# Substitutions in an antibody Fv against an XRE-family regulator

The target is an XRE-family transcriptional regulator from Thermoanaerobacter, possibly just one domain of it: MDGFYSDLEAFGEELKNIRKSLGLSQSDVTEQVFISRDTLRKFENGKVIPKQETLDLLSHLYECKSIASSSHSQTRGTVPFI

The starting binder is an antibody Fv with these heavy and light chains: VH: EVQLQQSGPELVQPGASVKISCKTSGYNFTDYVMHWVKQSHGKSLEWIGGISSLLDKTSYKQSFKDKATLTVDKSSSTAYMELNSLTSEDSAVYYCATKSFAYWGQGTLVTVSA VL: DILLTQSPAILSVSPGERVSFSCRASQSVADDLHWFQQRINGSPRLLIEYATTLVSGIPSRFSGSGSGTDFTLTINSVESEDIADYYCQQWDDDTLTFGSGTKLEIK

Here is the predicted structure of the unmutated complex.
């Protein structure tokens, strides 16, 4: 996890892709994780680095939603923060 | 139909604690964060905190971290807020709200005797 | 903390008039600004989310506009049932805050 700025844009895009692959809107996420929709947009567009606490919440949410889809073994290797 | 039914009014002495309930129906309880809001008489609304029953996580406004405790009972689809060490400044109506404040309880009046 | 300043504190209008409520944020909140109605002895009721989106079931006479720091709630033709307090709310970055409110009086 070197190359800070290119990693941020790539990380934001990966967050967005994980959310979309789970069929979640930005509002669906912000209803669970105590951040605004604008803040989530900034994360996904690579404008702002999420705090570790926020990344942990997002990871927990996405794992919970992935388990509901019965893809448990596939999602263990796809935690949002690489 | 979504409904949030709060417990009835409380008249308490200074230094006591109170636990307010918010029983929900009409949706899957873990789908949304439950928020709690304070409204003092004649004043605006103040966010206290929220609890995600899906993630088992809470978030508090800093000024309420030592005042309020948020819990849930998933089996009864009920959220709780406990207020401790009550003073006259805690006299207010307290609301639960969910789905990004689209649904609100009816409010619980807490009166702390002077 | 982000402060939300609502002005004026009281609006007094006749039925059928157009009325506008102002909410100013102390720093930009983009479109993360929401409007609530609270009738006497009632709970808050969400009217407008994300500055401009009318909530399902809210009468079309209500509308919202603005972005950044300056936001407006408008009632095109005030009805007697609109007597209430109106609050703006922002949910950005650090904490959730509500404005001080504007009271609408009819006649």

The site is mostly helical, with a short loop, target F34, I35 and S36, in the middle. The heavy chain covers target E31, Q32 and F34 and reaches across to L57, H60, L61 and C64. The light chain meets target S36, R37 and D38. Numbering runs sequentially along each chain and follows no antibody scheme.

Nothing here is measured experimentally; the structures and binding effects are all computed predictions.

## Light D94N

Light D94, in CDR-L3, has no consistent contact with the target in the starting complex. Changing its carboxylate to an amide is expected to help binding.

Light N94 lies against target F34, and their backbones form a hydrogen bond. Elsewhere, heavy L55 picks up target Q32 and heavy S100 hydrogen-bonds to target E31. Since the bond to F34 uses main-chain atoms, removing the charge probably lets the loop settle closer to the aromatic ring. This mutant becomes the parent sequence, the basis for further substitutions and comparisons.

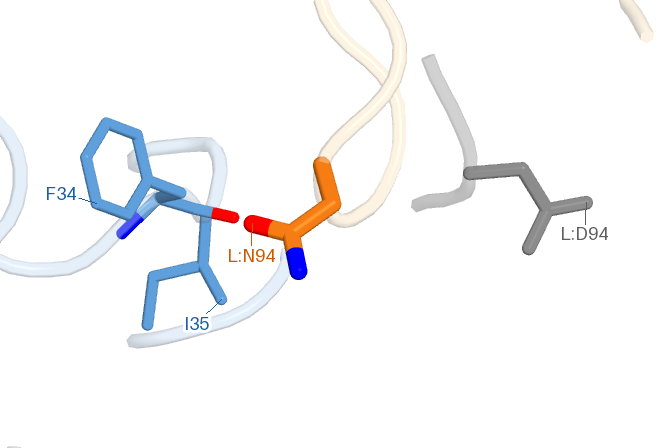
Light D94N beside target F34 and I35, with the old binder laid onto the new pose, the old side chain gray, the new one orange and target residues blue. Here and below, any dashes link polar atoms that lie close in one sampled model; only those that persist from model to model count as bonds in the text.

## Heavy T30E + heavy L55R

Heavy T30 in CDR-H1 hydrogen-bonds through its backbone to target Q32, while heavy L55 in CDR-H2 rests on target Q32, H60 and L61. Putting charges at both positions is expected to hurt.

Heavy E30 only grazes target Q32. Heavy R55 stays against target H60 and L61 and bonds to the Q32 backbone. A few contacts appear elsewhere, but heavy K57 leaves target L57. The cost could lie in the lost CDR-H1 bond or in placing a charge on a partly nonpolar patch. Neither substitution is kept.

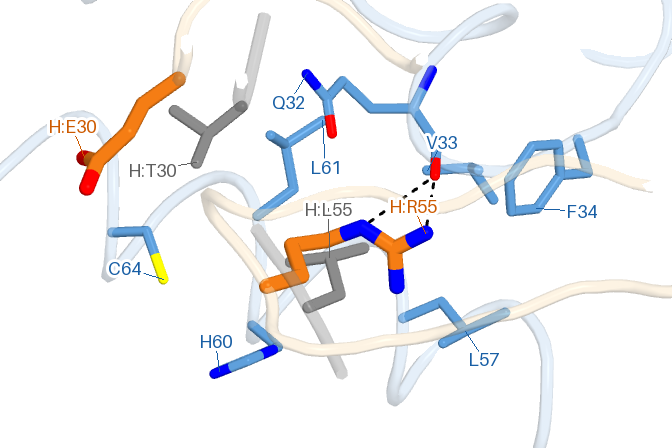
Heavy T30E + heavy L55R among target residues including Q32, H60 and L61.

## Heavy S52Y

The small hydroxyl side chain of heavy S52, in CDR-H2, hydrogen-bonds to target Q32. Tyrosine here is expected to hurt badly.

The mutant has no reliably placed complex, so its contacts cannot be read. A plausible explanation is that serine fits a tight space where a ring cannot. The parent sequence stands.

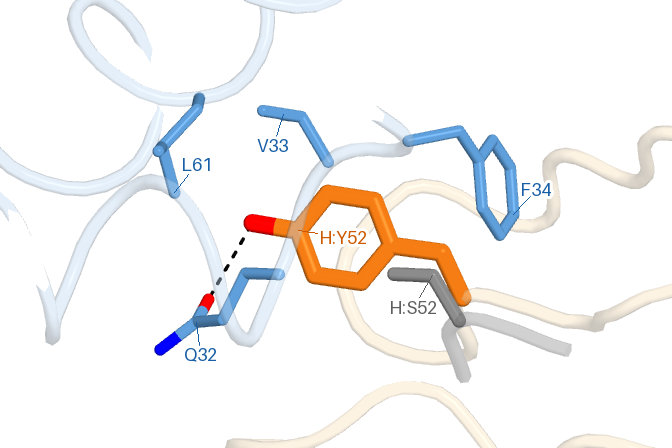
Heavy S52Y with target Q32, V33, F34 and L61.

## Heavy S100E

In the parent sequence, heavy S100 of CDR-H3 hydrogen-bonds to target E31. This mutant puts glutamate there, a change expected to hurt binding.

Heavy E100 bonds to target T30 instead. Light Y50 gains contacts, but the salt bridge from light D31 to target R37 goes, as does the backbone bond from light N94 to target F34. Repulsion from target E31 may be shifting the whole Fv. Serine is retained.

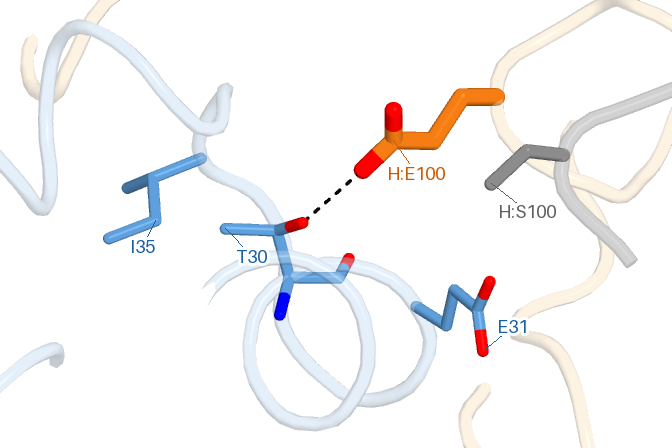
Heavy S100E near target T30, E31 and I35.

## Light D93I

Light D93 in CDR-L3 only brushes target F34, I35 and T39. Isoleucine in its place is expected neither to help nor to hurt.

Light I93 stays at the fringe of target F34 and I35, apparently burying too little surface to profit from being hydrophobic. Hydrogen bonds from light D32 to target S36 and from light N94 to target F34 disappear without an evident net cost. The substitution is not carried forward.

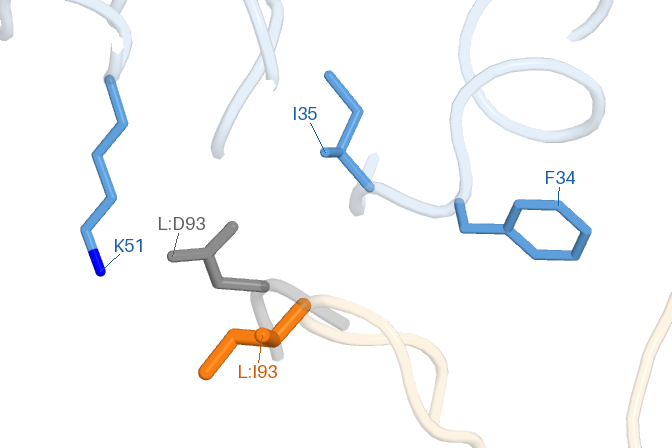
Light D93I with target F34, I35 and K51.

## Light D93S

The same loosely engaged aspartate now becomes a small, polar serine. Binding is expected to stay about the same.

Light S93 skims target F34, I35, S36 and T39, and the same two hydrogen bonds are lost as with isoleucine. Similar results from such different side chains suggest that the position contributes little in this parent sequence, which keeps its aspartate.

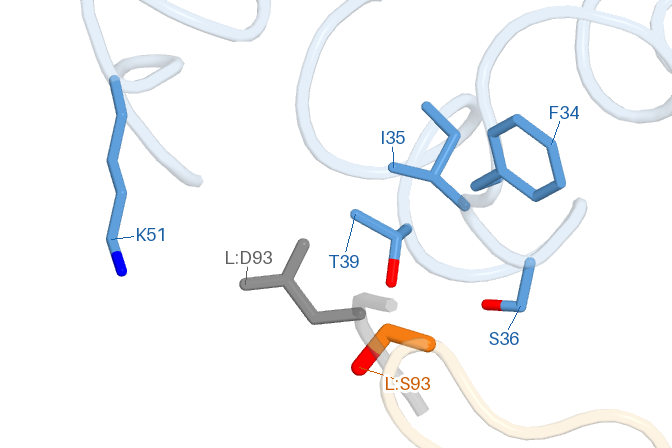
Light D93S alongside target F34, I35, S36, T39 and K51.

## Heavy T58I

Heavy T58 lies in CDR-H2, in glancing contact with target F34. Isoleucine, which keeps the branched shape and drops the hydroxyl, is expected to help.

Heavy I58 itself makes no persistent target contact. However, neighbouring heavy K57 now leans on target F34, light D32 bonds to the backbone of target D38, and light D93 settles against target I35. The benefit therefore looks indirect, perhaps through the way CDR-H2 is seated. Heavy T58I joins the parent sequence.

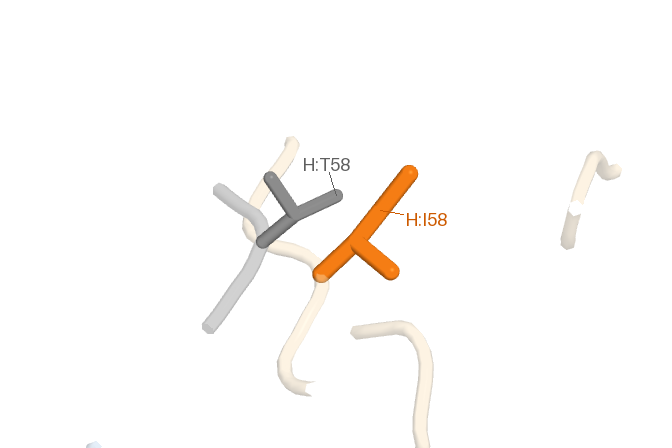
Heavy T58I, with no target residue near enough to draw.

## Light D31G

Light D31 in CDR-L1 forms salt bridges with target R37 and R41. Removing its side chain is expected to hurt.

Glycine has no lasting contact with the target, and the other contacts are unchanged. The simplest reading is that the two arginines favor an acidic partner, though added loop flexibility could also contribute. The aspartate stays.

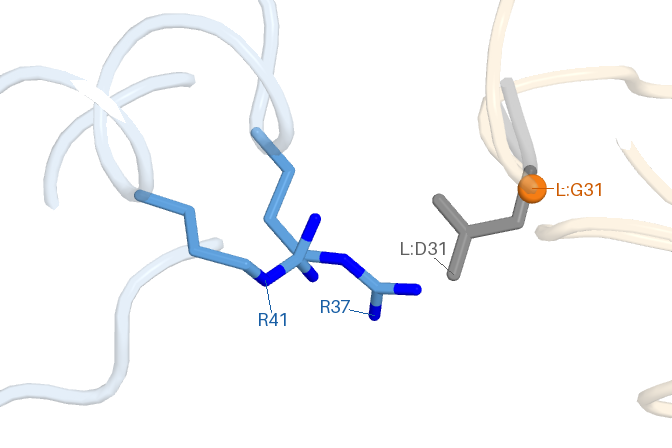
Light D31G with target R37 and R41.

## Heavy S59L + light A30G

Heavy S59 in CDR-H2 touches target F34, and light A30 in CDR-L1 sits against target D38. Together, enlarging the first and trimming the second are expected to hurt.

Heavy L59 still meets target F34, but heavy K57 no longer does. Light G30 loses target D38, and light D93 loses a hydrogen bond to target T39. Crowding around the phenylalanine and loss of the alanine methyl are both plausible causes, which this mutant cannot separate. The pair is dropped.

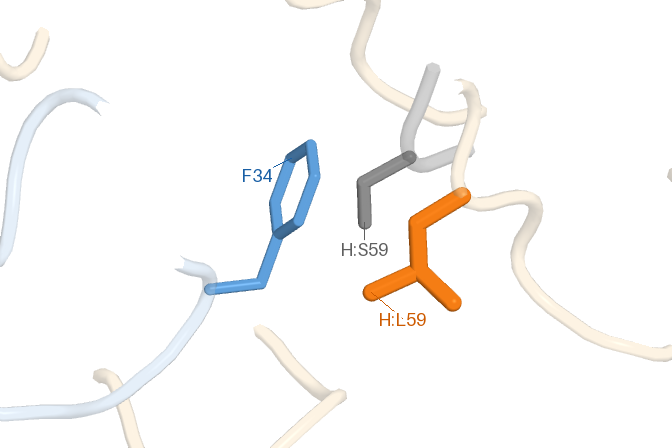
Heavy S59L beside target F34.

## Light D93A

In the current parent sequence, light D93 lies against target I35 and hydrogen-bonds to target T39 and the S36 backbone. Cutting it back to alanine is expected to hurt.

Light A93 makes only faint contact with the target loop, and light D32 loses its bond to the target D38 backbone. The neutral isoleucine and serine results came before heavy T58I, when this aspartate was hardly engaged. It probably matters now because it has hydrogen bonds to lose, and it is retained.

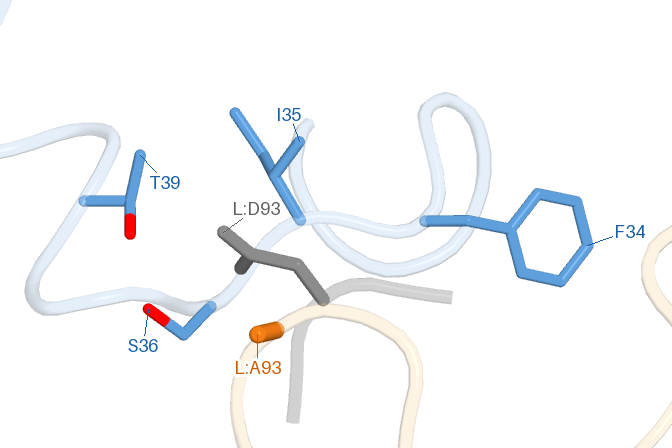
Light D93A with target F34, I35, S36 and T39.

## Heavy S52L + heavy S100N

Both serines make hydrogen bonds: heavy S52 to target Q32, and heavy S100 to target E31 through both side chain and backbone. This double substitution is expected to hurt severely.

No dependable binding geometry emerges. The resemblance to heavy S52Y points toward bulk at heavy position 52, although the asparagine may share the blame. The parent sequence is unchanged.

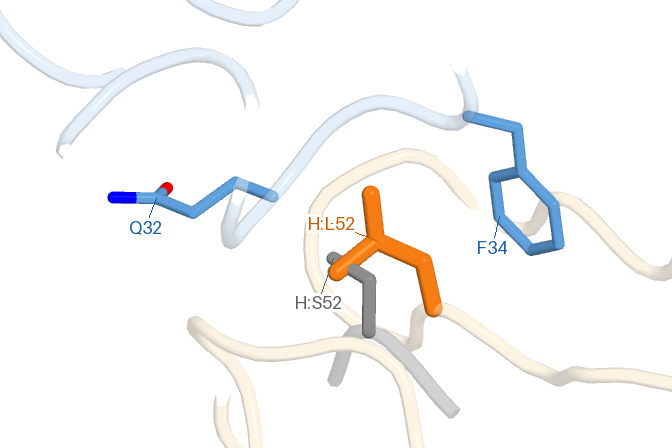
Heavy S52L near target Q32 and F34.

## Heavy K57R + light D32F

Heavy K57 in CDR-H2 lies along target F34 and L57 and forms a salt bridge with target E53. Light D32 in CDR-L1 bonds to the target D38 backbone. Arginine and phenylalanine at these positions are expected to hurt a great deal.

Heavy R57 keeps target E53 and L57 but loses F34. Light F32 spreads over target S36, R37 and D38 without the hydrogen bond. Light A30 also leaves target D38, and light N94 loses its backbone bond to target F34. The ring may be prying the light chain off a polar surface, but its effect is not isolated from the arginine's. Both are discarded.

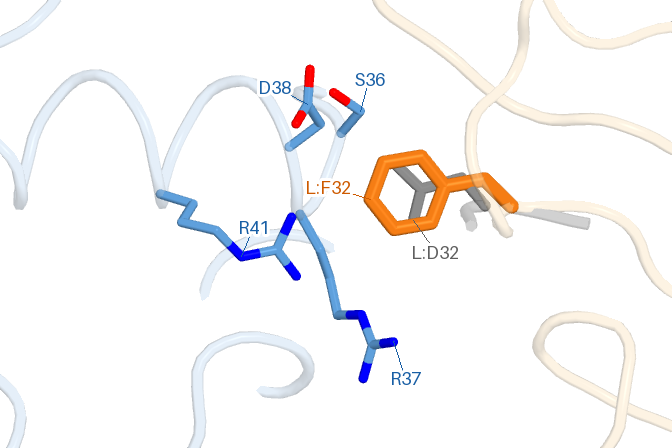
Light D32F with target S36, R37, D38 and R41.

## Heavy D31N

Heavy D31 in CDR-H1 uses its backbone to hydrogen-bond to target Q32. With asparagine here, no appreciable change in binding is expected.

The backbone bond survives, and heavy N31 adds a hydrogen bond to target K65. Acid and amide probably serve equally because the bond to Q32 needs neither. The parent sequence keeps aspartate.

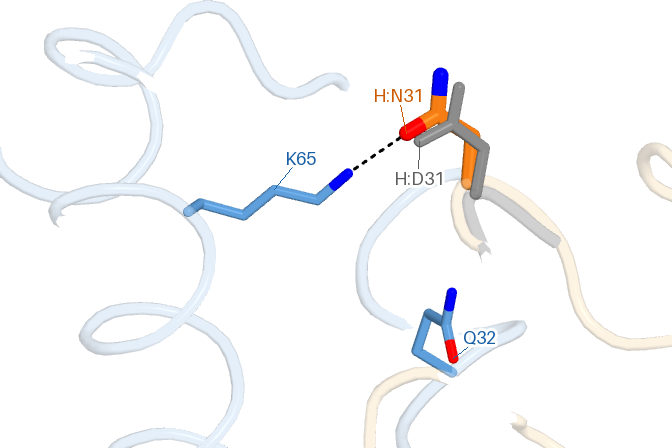
Heavy D31N with target Q32 and K65.

## Heavy S100L

Heavy S100 holds target E31 through side-chain and backbone hydrogen bonds. Replacing it with leucine is expected to help.

Heavy L100 keeps the backbone bond and lies against target S27 and E31, while heavy Y32 loses its contact with E31. Added packing seems to outweigh the lost hydroxyl, and unlike glutamate, leucine brings no negative charge close to target E31. The substitution enters the parent sequence.

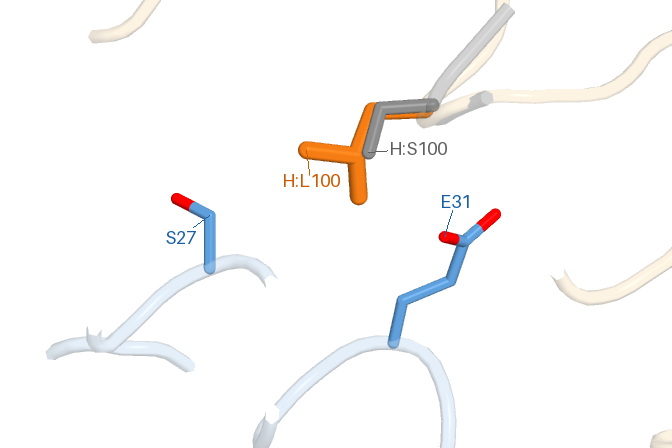
Heavy S100L beside target S27 and E31.

## Heavy A102L + light T95N

Neither heavy A102 in CDR-H3 nor light T95 in CDR-L3 is in regular contact with the target. Changing them to leucine and asparagine is expected to help.

The new residues make no regular target contact either, so contacts do not explain the gain. An effect on loop shape is possible, and neither substitution can be credited alone. Both are kept.

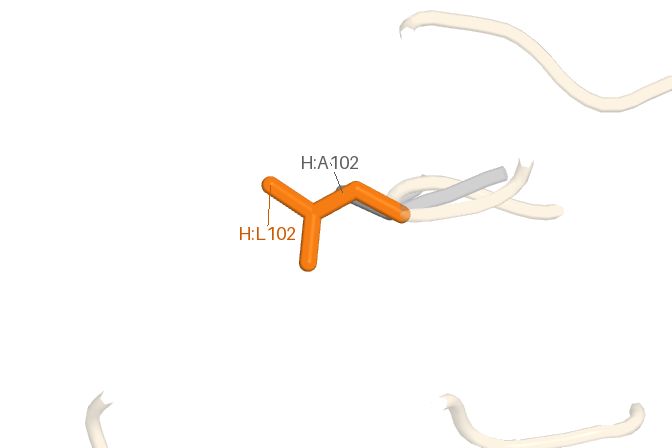
Heavy A102L, with no target residue close enough to show.

## The resulting Fv

The best design carries heavy T58I + S100L + A102L and light D94N + T95N, and is predicted to bind far better than the starting Fv, with a confidently modelled interface.

Its sequence is: VH: EVQLQQSGPELVQPGASVKISCKTSGYNFTDYVMHWVKQSHGKSLEWIGGISSLLDKISYKQSFKDKATLTVDKSSSTAYMELNSLTSEDSAVYYCATKLFLYWGQGTLVTVSA VL: DILLTQSPAILSVSPGERVSFSCRASQSVADDLHWFQQRINGSPRLLIEYATTLVSGIPSRFSGSGSGTDFTLTINSVESEDIADYYCQQWDDNNLTFGSGTKLEIK

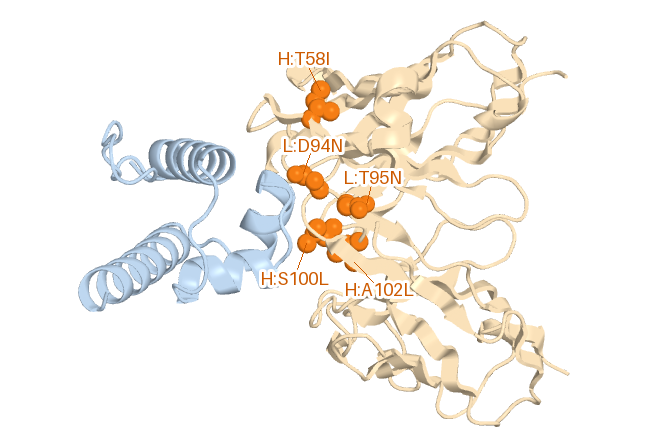
The whole final complex, with the target pale blue, the binder pale orange and side chains that differ from the start as orange spheres.

## What this target wants from a binder

The predictions favor a heavy chain that surrounds target E31 and Q32 with hydrogen bonds. These come from the backbones of heavy T30, D31, K99 and L100 and the side chains of heavy H35 and S52. Heavy position 52 appears to need a small polar residue, whereas heavy 100 does best with leucine among the residues tried. Heavy V33, L54 and L55 supply nonpolar packing, and heavy K57 both covers target F34 and pairs with target E53.

On the light chain, the predictions favor mainly acidic and polar side chains: D31 opposite target R37 and R41, D32 at the target D38 backbone, and D93 at target S36 and T39. Light W91 lies over the target loop, and neutral light N94 pairs backbone to backbone with target F34. Positions just outside the interface, such as heavy 58, can also improve predicted binding.

The changes to avoid are bulk at heavy 52, an acid at heavy 100, and removal of light-chain aspartates that are engaged with the target. On the less certain evidence of paired substitutions, the predictions also argue against charges at heavy 30 and 55 and an aromatic ring at light 32.